Fitting an antibody to a RovC-like DNA binding domain

The surface our antibody covered was largely helical: a stretch of leucine and methionine side chains, bordered by charged residues and by a threonine available for hydrogen bonding. It belonged to the T6SS transcription factor RovC-like DNA binding domain-containing protein from Alphaproteobacteria. Every structure and outcome here was predicted by computation, and none was checked by experiment.

The target, possibly one domain of a larger protein, was: MGQKTSSFLDEPPISQSLTSYDREHMALYLRLLDSARDGAAWQEAVQVIFGLDPSHDPQRCRHVHDTHLARARWMTEQGYRELTRPPH

The starting binder, an Fv with a heavy and a light chain, was: VH: EVQLVESGAEVKKPGSSVKVSCKASGDTFSNFAISWVRQAPGQGLEWMGGIIPVFDAANYAQKFQGRVTITADESTSTAYMELSSLRSEDTAVYYCARTSFEIGGGRLVFYPMDVWGQGTTVTVSS VL: QSALTQPASVSGSLGQSVTISCTGSSSDVRANSYVSWYQQHPGKAPNLMIYDDERPSGVSNRFSGSKSGNTASLTISGLQAEDEADYYCSSVVGLLRYVFGGGTKLTVL

Co-folded model of the target and the binder:
Amino acid sequence: MGQKTSSFLDEPPISQSLTSYDREHMALYLRLLDSARDGAAWQEAVQVIFGLDPSHDPQRCRHVHDTHLARARWMTEQGYRELTRPPH
Amino acid sequence: EVQLVESGAEVKKPGSSVKVSCKASGDTFSNFAISWVRQAPGQGLEWMGGIIPVFDAANYAQKFQGRVTITADESTSTAYMELSSLRSEDTAVYYCARTSFEIGGGRLVFYPMDVWGQGTTVTVSS
Amino acid sequence: QSALTQPASVSGSLGQSVTISCTGSSSDVRANSYVSWYQQHPGKAPNLMIYDDERPSGVSNRFSGSKSGNTASLTISGLQAEDEADYYCSSVVGLLRYVFGGGTKLTVL
């Protein structure tokens, strides 16, 4: 049984910058990106990564999955710039 | 130039834990990941896991899941690997290694291990 | 759970060429998966020799890498005594996730 480091919201807070929620959930974002790269079903991902039962309230479970994956992808598109320093 | 310097050799009893450090000098962790690779005497290389310090995100080989914990301290440019419940077959040299990664355009790409620490010998005996 | 398969040993004479193979036993070596090669002398840390078909700065042009299907190959031409070492292939199999082959001992005759 793995230990979770923090609780999660149904949606990550939306911002043009990395939030404290994002910083606390970077490992979760990486796991989501890896799961998507492997072609895993969203039901499996939400169960393994979030510990949710996708047969109970599947609309909420899908929403949690999709919003966090979208935020993780935004991190690879824009948000990473606050964490790394590209060349001039 | 990045150099990785590991902590000194350890002698441990079965059932105990060991924590090996890996200090990066000459640069920061900003675009680097640190992996841990072990090698038992006369055996091959075995990837154990790694961490992306700026993300505080670790990943582990399935064989070691639950026994290994990899952490990093950005303020000291130091990564750590802790292996618990030691057995005699954990006797090995433990290397840390740096990988660069590229992030952008919706992609996260990892490169091979281009800088290696000198290795830390851990001996587990009764 | 993927494995990379290498021959346990290969040998060649001074000045000759040898090739070391690395095969994905469960199709781990994909078109988009780059194989890297490491050289390790006794008592030393591994050293990166090849990333796909590229050589890091400072690596002799006697070392080359190639890939065909699920098999990557390291070719060493003009064998020298110092090339006697263990050689490992490796592949990136996920985000910050790696596997190594079992290693090949190269003997220079």
């Amino acid at each position: 049984m793995g230990q979770k480091t923090s609780s999660f919201l149904d949606e990550p807070p939306i911002s043009q910058s990395l939030t404290s929620y994002d910083r606390e959930h970077m490992a979760l974002y990486l796991r989501l990106l890896d799961s998507a790269r492997d072609g895993a079903a969203w039901q499996e991902a939400v169960q393994v990564i979030f510990g949710l039962d996708p047969s109970h309230d599947p609309q909420r479970c899908r929403h949690v999955h999709d919003t966090h994956l979208a935020r993780a992808r935004w991190m690879t598109e824009q948000g990473y710039r606050e964490l790394t320093r590209p060349p001039h | 130039e990045v150099q990785l310097v590991e902590s000194g050799a350890e002698v441990k009893k079965p059932g105990s834990s060991v924590k090996v450090s890996c200090k990066a000098s000459g640069d920061t962790f900003s675009n680097f990941a640190i992996s841990w690779v072990r090698q038992a005497p006369g055996q091959g290389l075995e990837w154990m896991g790694g961490i992306i310090p700026v993300f505080d995100a670790a990943n582990y080989a399935q064989k070691f899941q639950g026994r290994v914990t990899i952490t990093a301290d950005e303020s000291t440019s130091t990564a750590y690997m802790e292996l618990s419940s030691l057995r005699s077959e954990d006797t090995a040299v433990y290397y840390c290694a740096r990988t660069s990664f590229e992030i952008g355009g919706g992609r996260l790409v990892f490169y091979p291990m281009d800088v290696w620490g000198q290795g830390t010998t851990v001996t587990v005996s009764s | 759970q993927s494995a990379l398969t290498q021959p346990a040993s290969v040998s060649g004479s001074l000045g000759q060429s040898v090739t070391i193979s690395c095969t994905g036993s469960s199709s781990d070596v994909r078109a988009n998966s780059y194989v890297s090669w490491y050289q390790q002398h006794p008592g030393k840390a591994p050293n990166l020799m090849i990333y796909d078909d590229e050589r890091p700065s400072g690596v002799s042009n006697r070392f080359s890498g190639s890939k065909s299907g699920n098999t990557a190959s390291l070719t060493i031409s003009g064998l020298q005594a110092e090339d006697e070492a263990d050689y490992y292939c490796s592949s990136v199999v996920g985000l910050l996730r790696y596997v190594f082959g079992g290693g090949t001992k190269l003997t220079v005759l």

Numbering ran sequentially along each chain, without any antibody scheme. I'll label binder residues heavy or light.

In the starting model, heavy CDR2 covered hydrophobic ground. Heavy F55 lay against target M26, M75 and L83, heavy V54 against target L83, and heavy A57 against target A27, while heavy N31 in CDR1 met target T84. In heavy CDR3, I103 rested on target T76 and Y80, and heavy G104 and G106 made backbone hydrogen bonds to that threonine. Light CDR3 supplied L95, which sat among target L30, L33, D34 and R37 and hydrogen bonded to D34 through its backbone. Each design was built on the running best and compared with it.

A quick pass on heavy V54F+G106Y: it seemed to hurt predicted binding badly. The valine had touched target L83 and the glycine had bonded to target T76, but now the binder could not be placed reliably. Glycine lets a backbone approach closely and bend unusually, so tyrosine may have spoiled that approach. The phenylalanine could also have been too bulky, and this design did not separate the two.

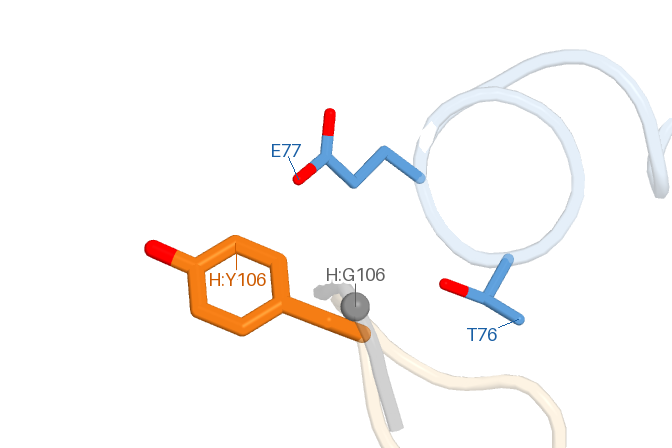
Heavy G106Y laid onto the earlier pose near target T76 and E77, with the old residue gray, the new one orange and the target's residues blue. Throughout, dashed lines are the polar contacts of just the one model drawn; the text counts only contacts that most of the models share.

Here was my read on heavy R107Q + light V35F: probably no real difference in predicted affinity. Heavy R107, in CDR3, had grazed target T76, and glutamine grazed both that residue and target R37. Light position 35, in CDR1, made no lasting contact either way. Elsewhere, heavy L108 picked up target L30, while heavy G104 lost its backbone bond and light L95 lost target L33 and R37. Those shifts may have roughly cancelled, and the start remained the running best.

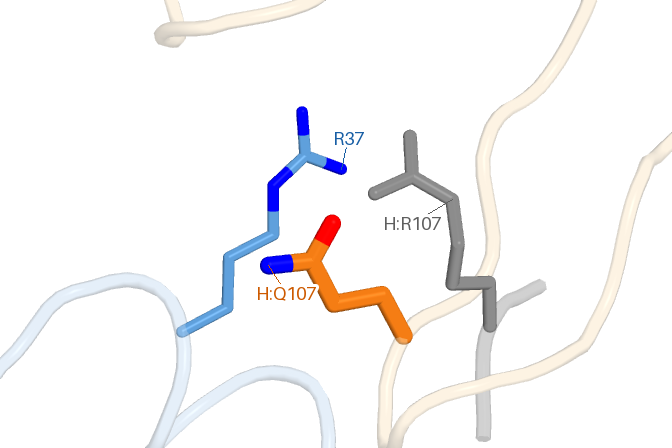
Heavy R107Q beside target R37.

When the binder took on heavy N59E+G106T + light V93M, its complex was predicted to form far less readily. Heavy N59 had had no regular partner, light V93 had only brushed target R37, and heavy G106 had bonded to target T76. Afterward, no dependable arrangement emerged. I suspected the glycine, since both designs replacing it fared so poorly, but neither changed it alone.

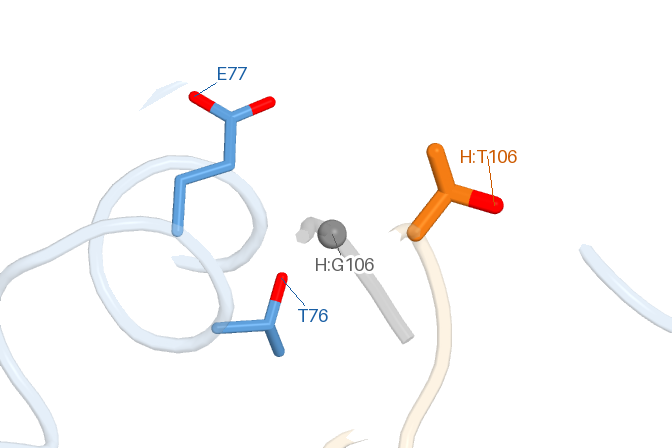
Heavy G106T overlaid on the earlier pose, with target T76 and E77.

The binder bearing heavy R107G + light A31G was expected to stick worse than the running best. Heavy R107 had only skimmed target T76, and light A31 in CDR1 had no persistent contact, so the old contacts did not explain why the placement became uncertain. Perhaps the added glycines left the loops too flexible, which would fit the earlier tolerance of glutamine at heavy 107.

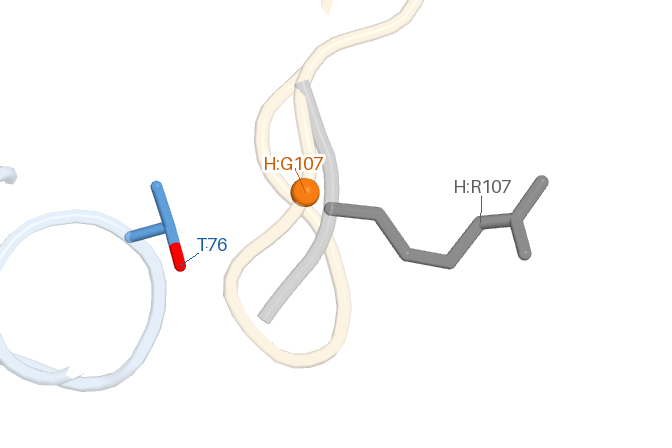
Heavy R107G set onto the earlier pose, next to target T76.

At a glance, heavy S30H + light L95K seemed to hurt modelled binding severely. Heavy S30 had been at the fringe, near target L83 and T84, whereas light L95 had nestled against target L30 and L33. The mutant had no trustworthy pose. You might expect lysine to suit nearby target D34, but it would also bring a charge among leucines and close to target R37. That was a plausible cost, though the histidine could have contributed.

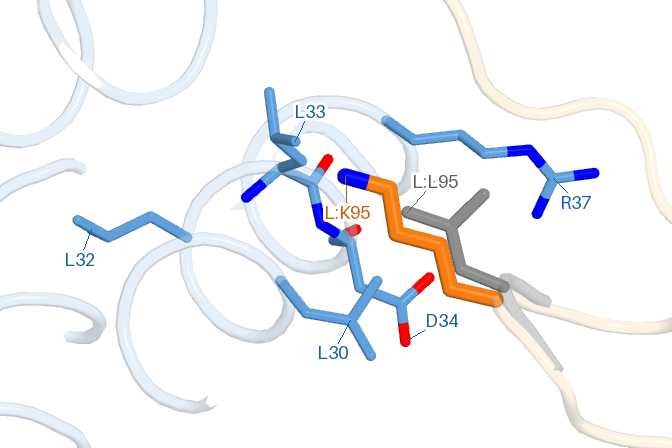
Light L95K laid onto the earlier pose among target L30, L33, D34 and R37.

My read on light L95A was a probable loss in computed affinity. With the leucine cut back to a methyl group, the model no longer settled on a binding position. This mutation came alone, and alanine could in principle still make the backbone bond to target D34. I inferred that the site also needed hydrophobic bulk reaching toward the target's leucines.

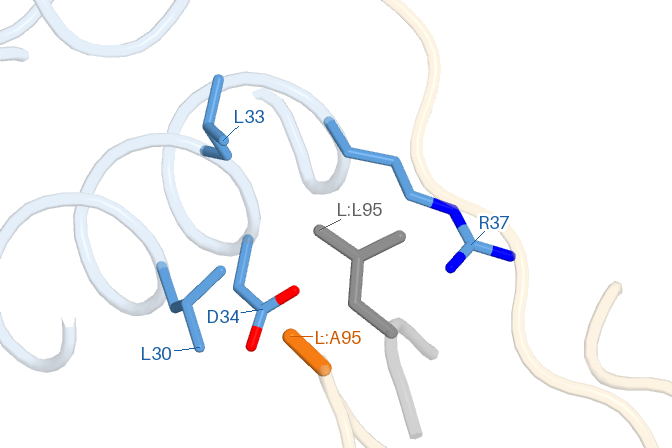
Light L95A with target L30, L33, D34 and R37.

With heavy V54I, the complex was predicted to form more readily. This CDR2 residue leaned on target L83 both before and after. Isoleucine keeps valine's branched, nonpolar character and adds a carbon, so it probably filled the space beside that leucine more snugly. This design became the running best.

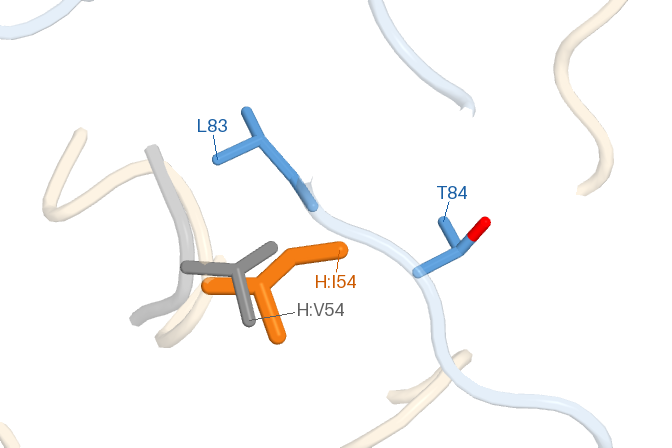
Heavy V54I beside target L83 and T84.

The binder carrying heavy G104F + light R30V+L95R stuck far worse than the running best, according to the prediction. Heavy G104 had bonded to the backbone of target T76, light R30 had sat near the like charge of target R37, and light L95 had touched target L33 and D34. No convincing pose remained. Any relief from removing that repulsion was apparently outweighed, perhaps by a ring replacing glycine, a charge replacing leucine, or both.

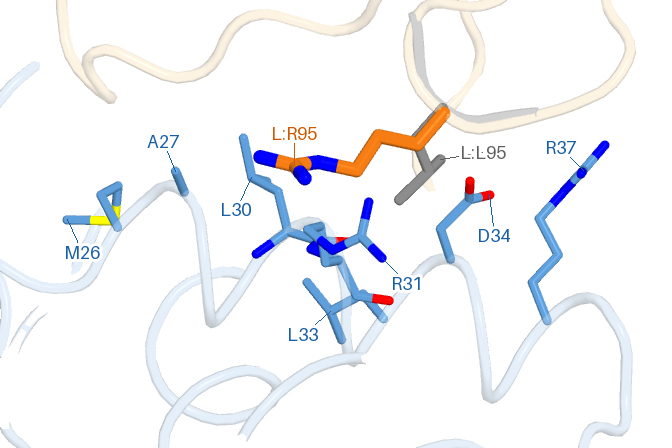
Light L95R overlaid on the earlier pose, with target residues including L30, L33, D34 and R37.

On a quick pass, light L95I seemed neutral for predicted binding. Isoleucine kept the contacts with target L33 and D34, including the backbone bond, and reached target L30, which leucine had not done in the running best. A nonpolar side chain of this size apparently served with either branching pattern. The running best kept its leucine.

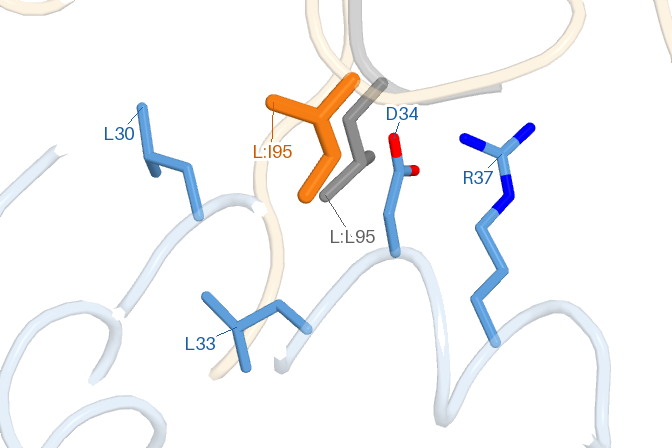
Light L95I against target L30, L33, D34 and R37.

I read heavy I54T as a probable large loss in predicted affinity. Isoleucine had rested on target L83, but threonine held no stable contact, and the binder adopted a different pose. Remember that threonine is about the size of the original valine, with a hydroxyl in place of a methyl. That pointed to polarity as the problem, since a leucine side chain offers a hydroxyl nothing to bond with.

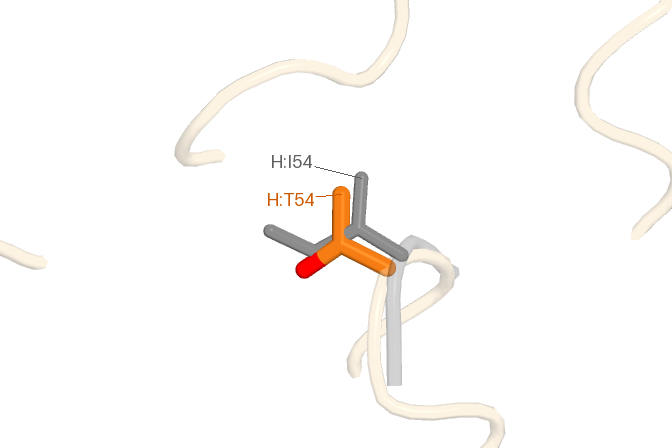
Heavy I54T, with the old binder laid onto the new pose and no target residue close enough to draw.

Given heavy I54Y+F55I+L108M, the complex was expected to form much less readily. Heavy I54 had met target L83, heavy F55 had spanned target M26, L30, M75 and L83, and heavy L108 had just reached target L30. The model could not seat this variant with any certainty. Losing the broad ring at heavy 55 looked costly, and tyrosine at heavy 54 may have crowded its site, but no single mutation could be blamed.

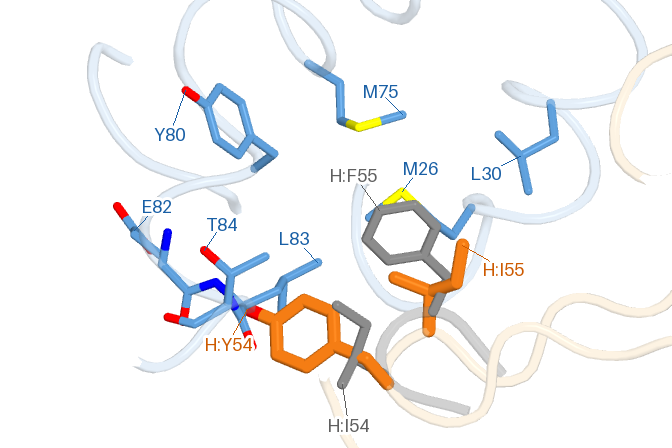
Heavy I54Y+F55I set onto the earlier pose, with target residues including M26, L30, M75, Y80 and L83.

The binder bearing light A31R+G94K+L95I was predicted to stick better than the running best. Light G94 had only brushed target D34 and R37, whereas lysine lay along target D34 and formed a salt bridge with target D38. Light I95 kept the contact and backbone bond with target D34, trading target L33 for L30, and light 31 still had no regular partner. Since the isoleucine alone had been neutral, a lysine reaching the acidic edge was my likeliest explanation, although it was never tested separately. All three mutations were carried forward.

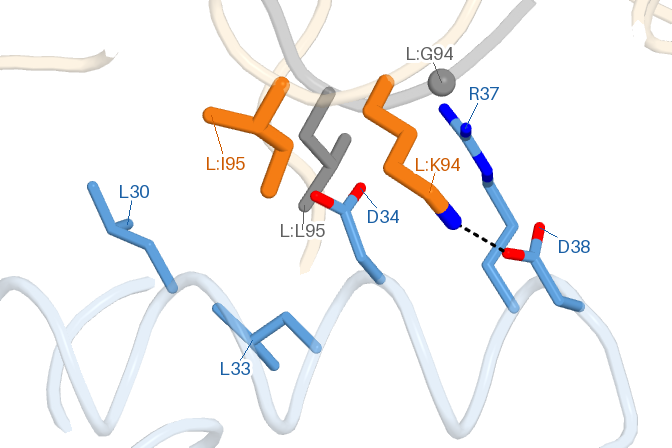
Light G94K+L95I with target L30, L33, D34, R37 and D38.

A quick look at heavy I103L: it seemed to hurt computed binding. Leucine touched target T76 and Y80 just as isoleucine had. Nearby, however, heavy G105 and G106 lost the bonds their backbones had made with the backbone of target T76, while heavy I54 gained target T84. Moving the side chain's branch point may have altered how the loop sat, though those lost bonds were not necessarily the cause. The isoleucine stayed.

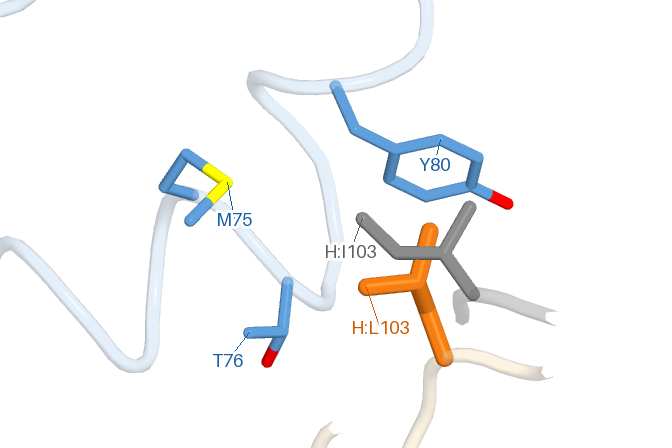
Heavy I103L near target M75, T76 and Y80.

My take on heavy E102I+V109D was that it probably made no real difference to modelled affinity. Neither CDR3 position had engaged the target consistently, and heavy I102 still did not. Heavy D109 formed a salt bridge with target R37, and the backbone of heavy L108 bonded to the same arginine. The cost of stripping water from those charges, or of replacing the glutamate, may have offset the new bonds. The running best was unchanged.

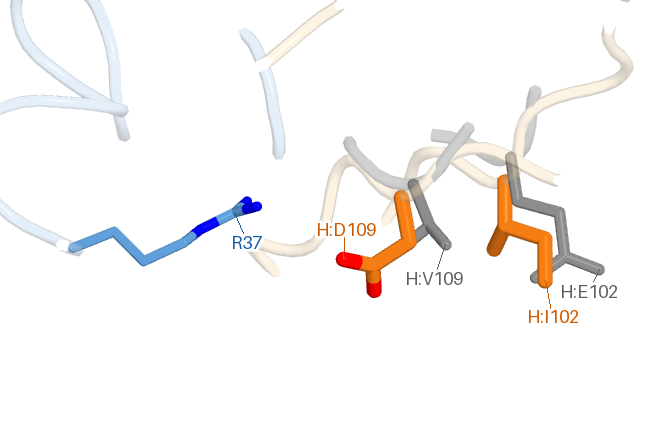
Heavy E102I+V109D with target R37.

When the binder underwent heavy V109D + light Y34A, its complex was predicted to form more readily. The aspartate again bridged to target R37 where valine had had no partner, while light 34 in CDR1 made no lasting contact before or after. Heavy F55 gained target Y80 and heavy L108 gained target L30, although heavy R107 came near the like charge of target R37. Heavy G105 and G106 lost their bonds to the backbone of target T76, so those were evidently dispensable here. Removing the tyrosine may have let the loops resettle around the salt bridge, but neither mutation was tried alone. Both were kept.

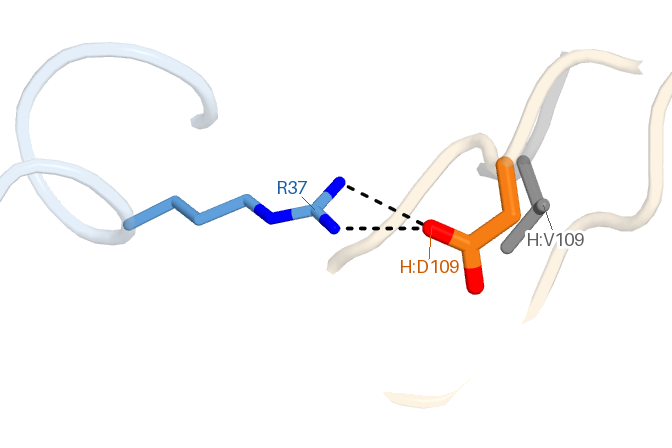
Heavy V109D beside target R37.

That design was the best overall, carrying heavy V54I+V109D and light A31R+Y34A+G94K+L95I. Its predicted binding was far better than the start's, and its interface was modelled with confidence.

Its sequence was: VH: EVQLVESGAEVKKPGSSVKVSCKASGDTFSNFAISWVRQAPGQGLEWMGGIIPIFDAANYAQKFQGRVTITADESTSTAYMELSSLRSEDTAVYYCARTSFEIGGGRLDFYPMDVWGQGTTVTVSS VL: QSALTQPASVSGSLGQSVTISCTGSSSDVRRNSAVSWYQQHPGKAPNLMIYDDERPSGVSNRFSGSKSGNTASLTISGLQAEDEADYYCSSVVKILRYVFGGGTKLTVL

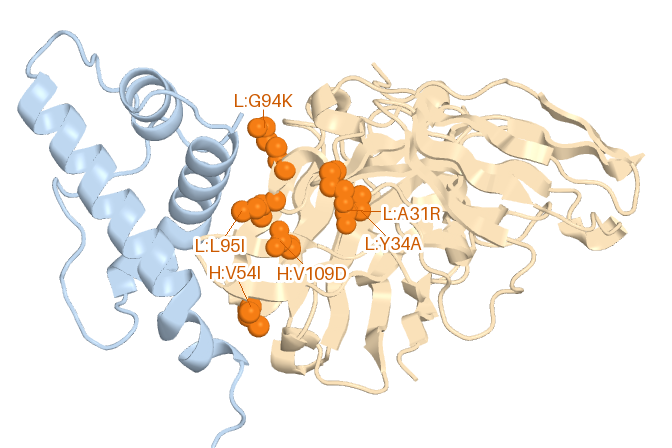
The whole final complex, with the target pale blue, the binder pale orange and side chains that differ from the start as orange spheres.

So what did this target want? The predictions favored a nonpolar center: isoleucine at heavy 54 against target L83, leucine or isoleucine at light 95 beside target L30 and D34, and isoleucine over leucine at heavy 103 on target T76 and Y80. Every improved design also kept the ring of heavy F55 across the target's methionines and leucines, and glycine at heavy 104 and 106 near target T76. At the edge, the favored designs matched charges, with light K94 facing target D38 and heavy D109 facing target R37, though each arrived with other mutations.

The predictions argued most directly against a polar side chain at heavy 54 and a small one at light 95. Less certainly, because the mutations came in groups, they argued against a positive charge at light 95, an aromatic ring at heavy 54, glycine at heavy 107, and larger residues at heavy 104 or 106. They favored covering the hydrophobic patch closely and saving charges for the rim, where an opposite charge lay within reach.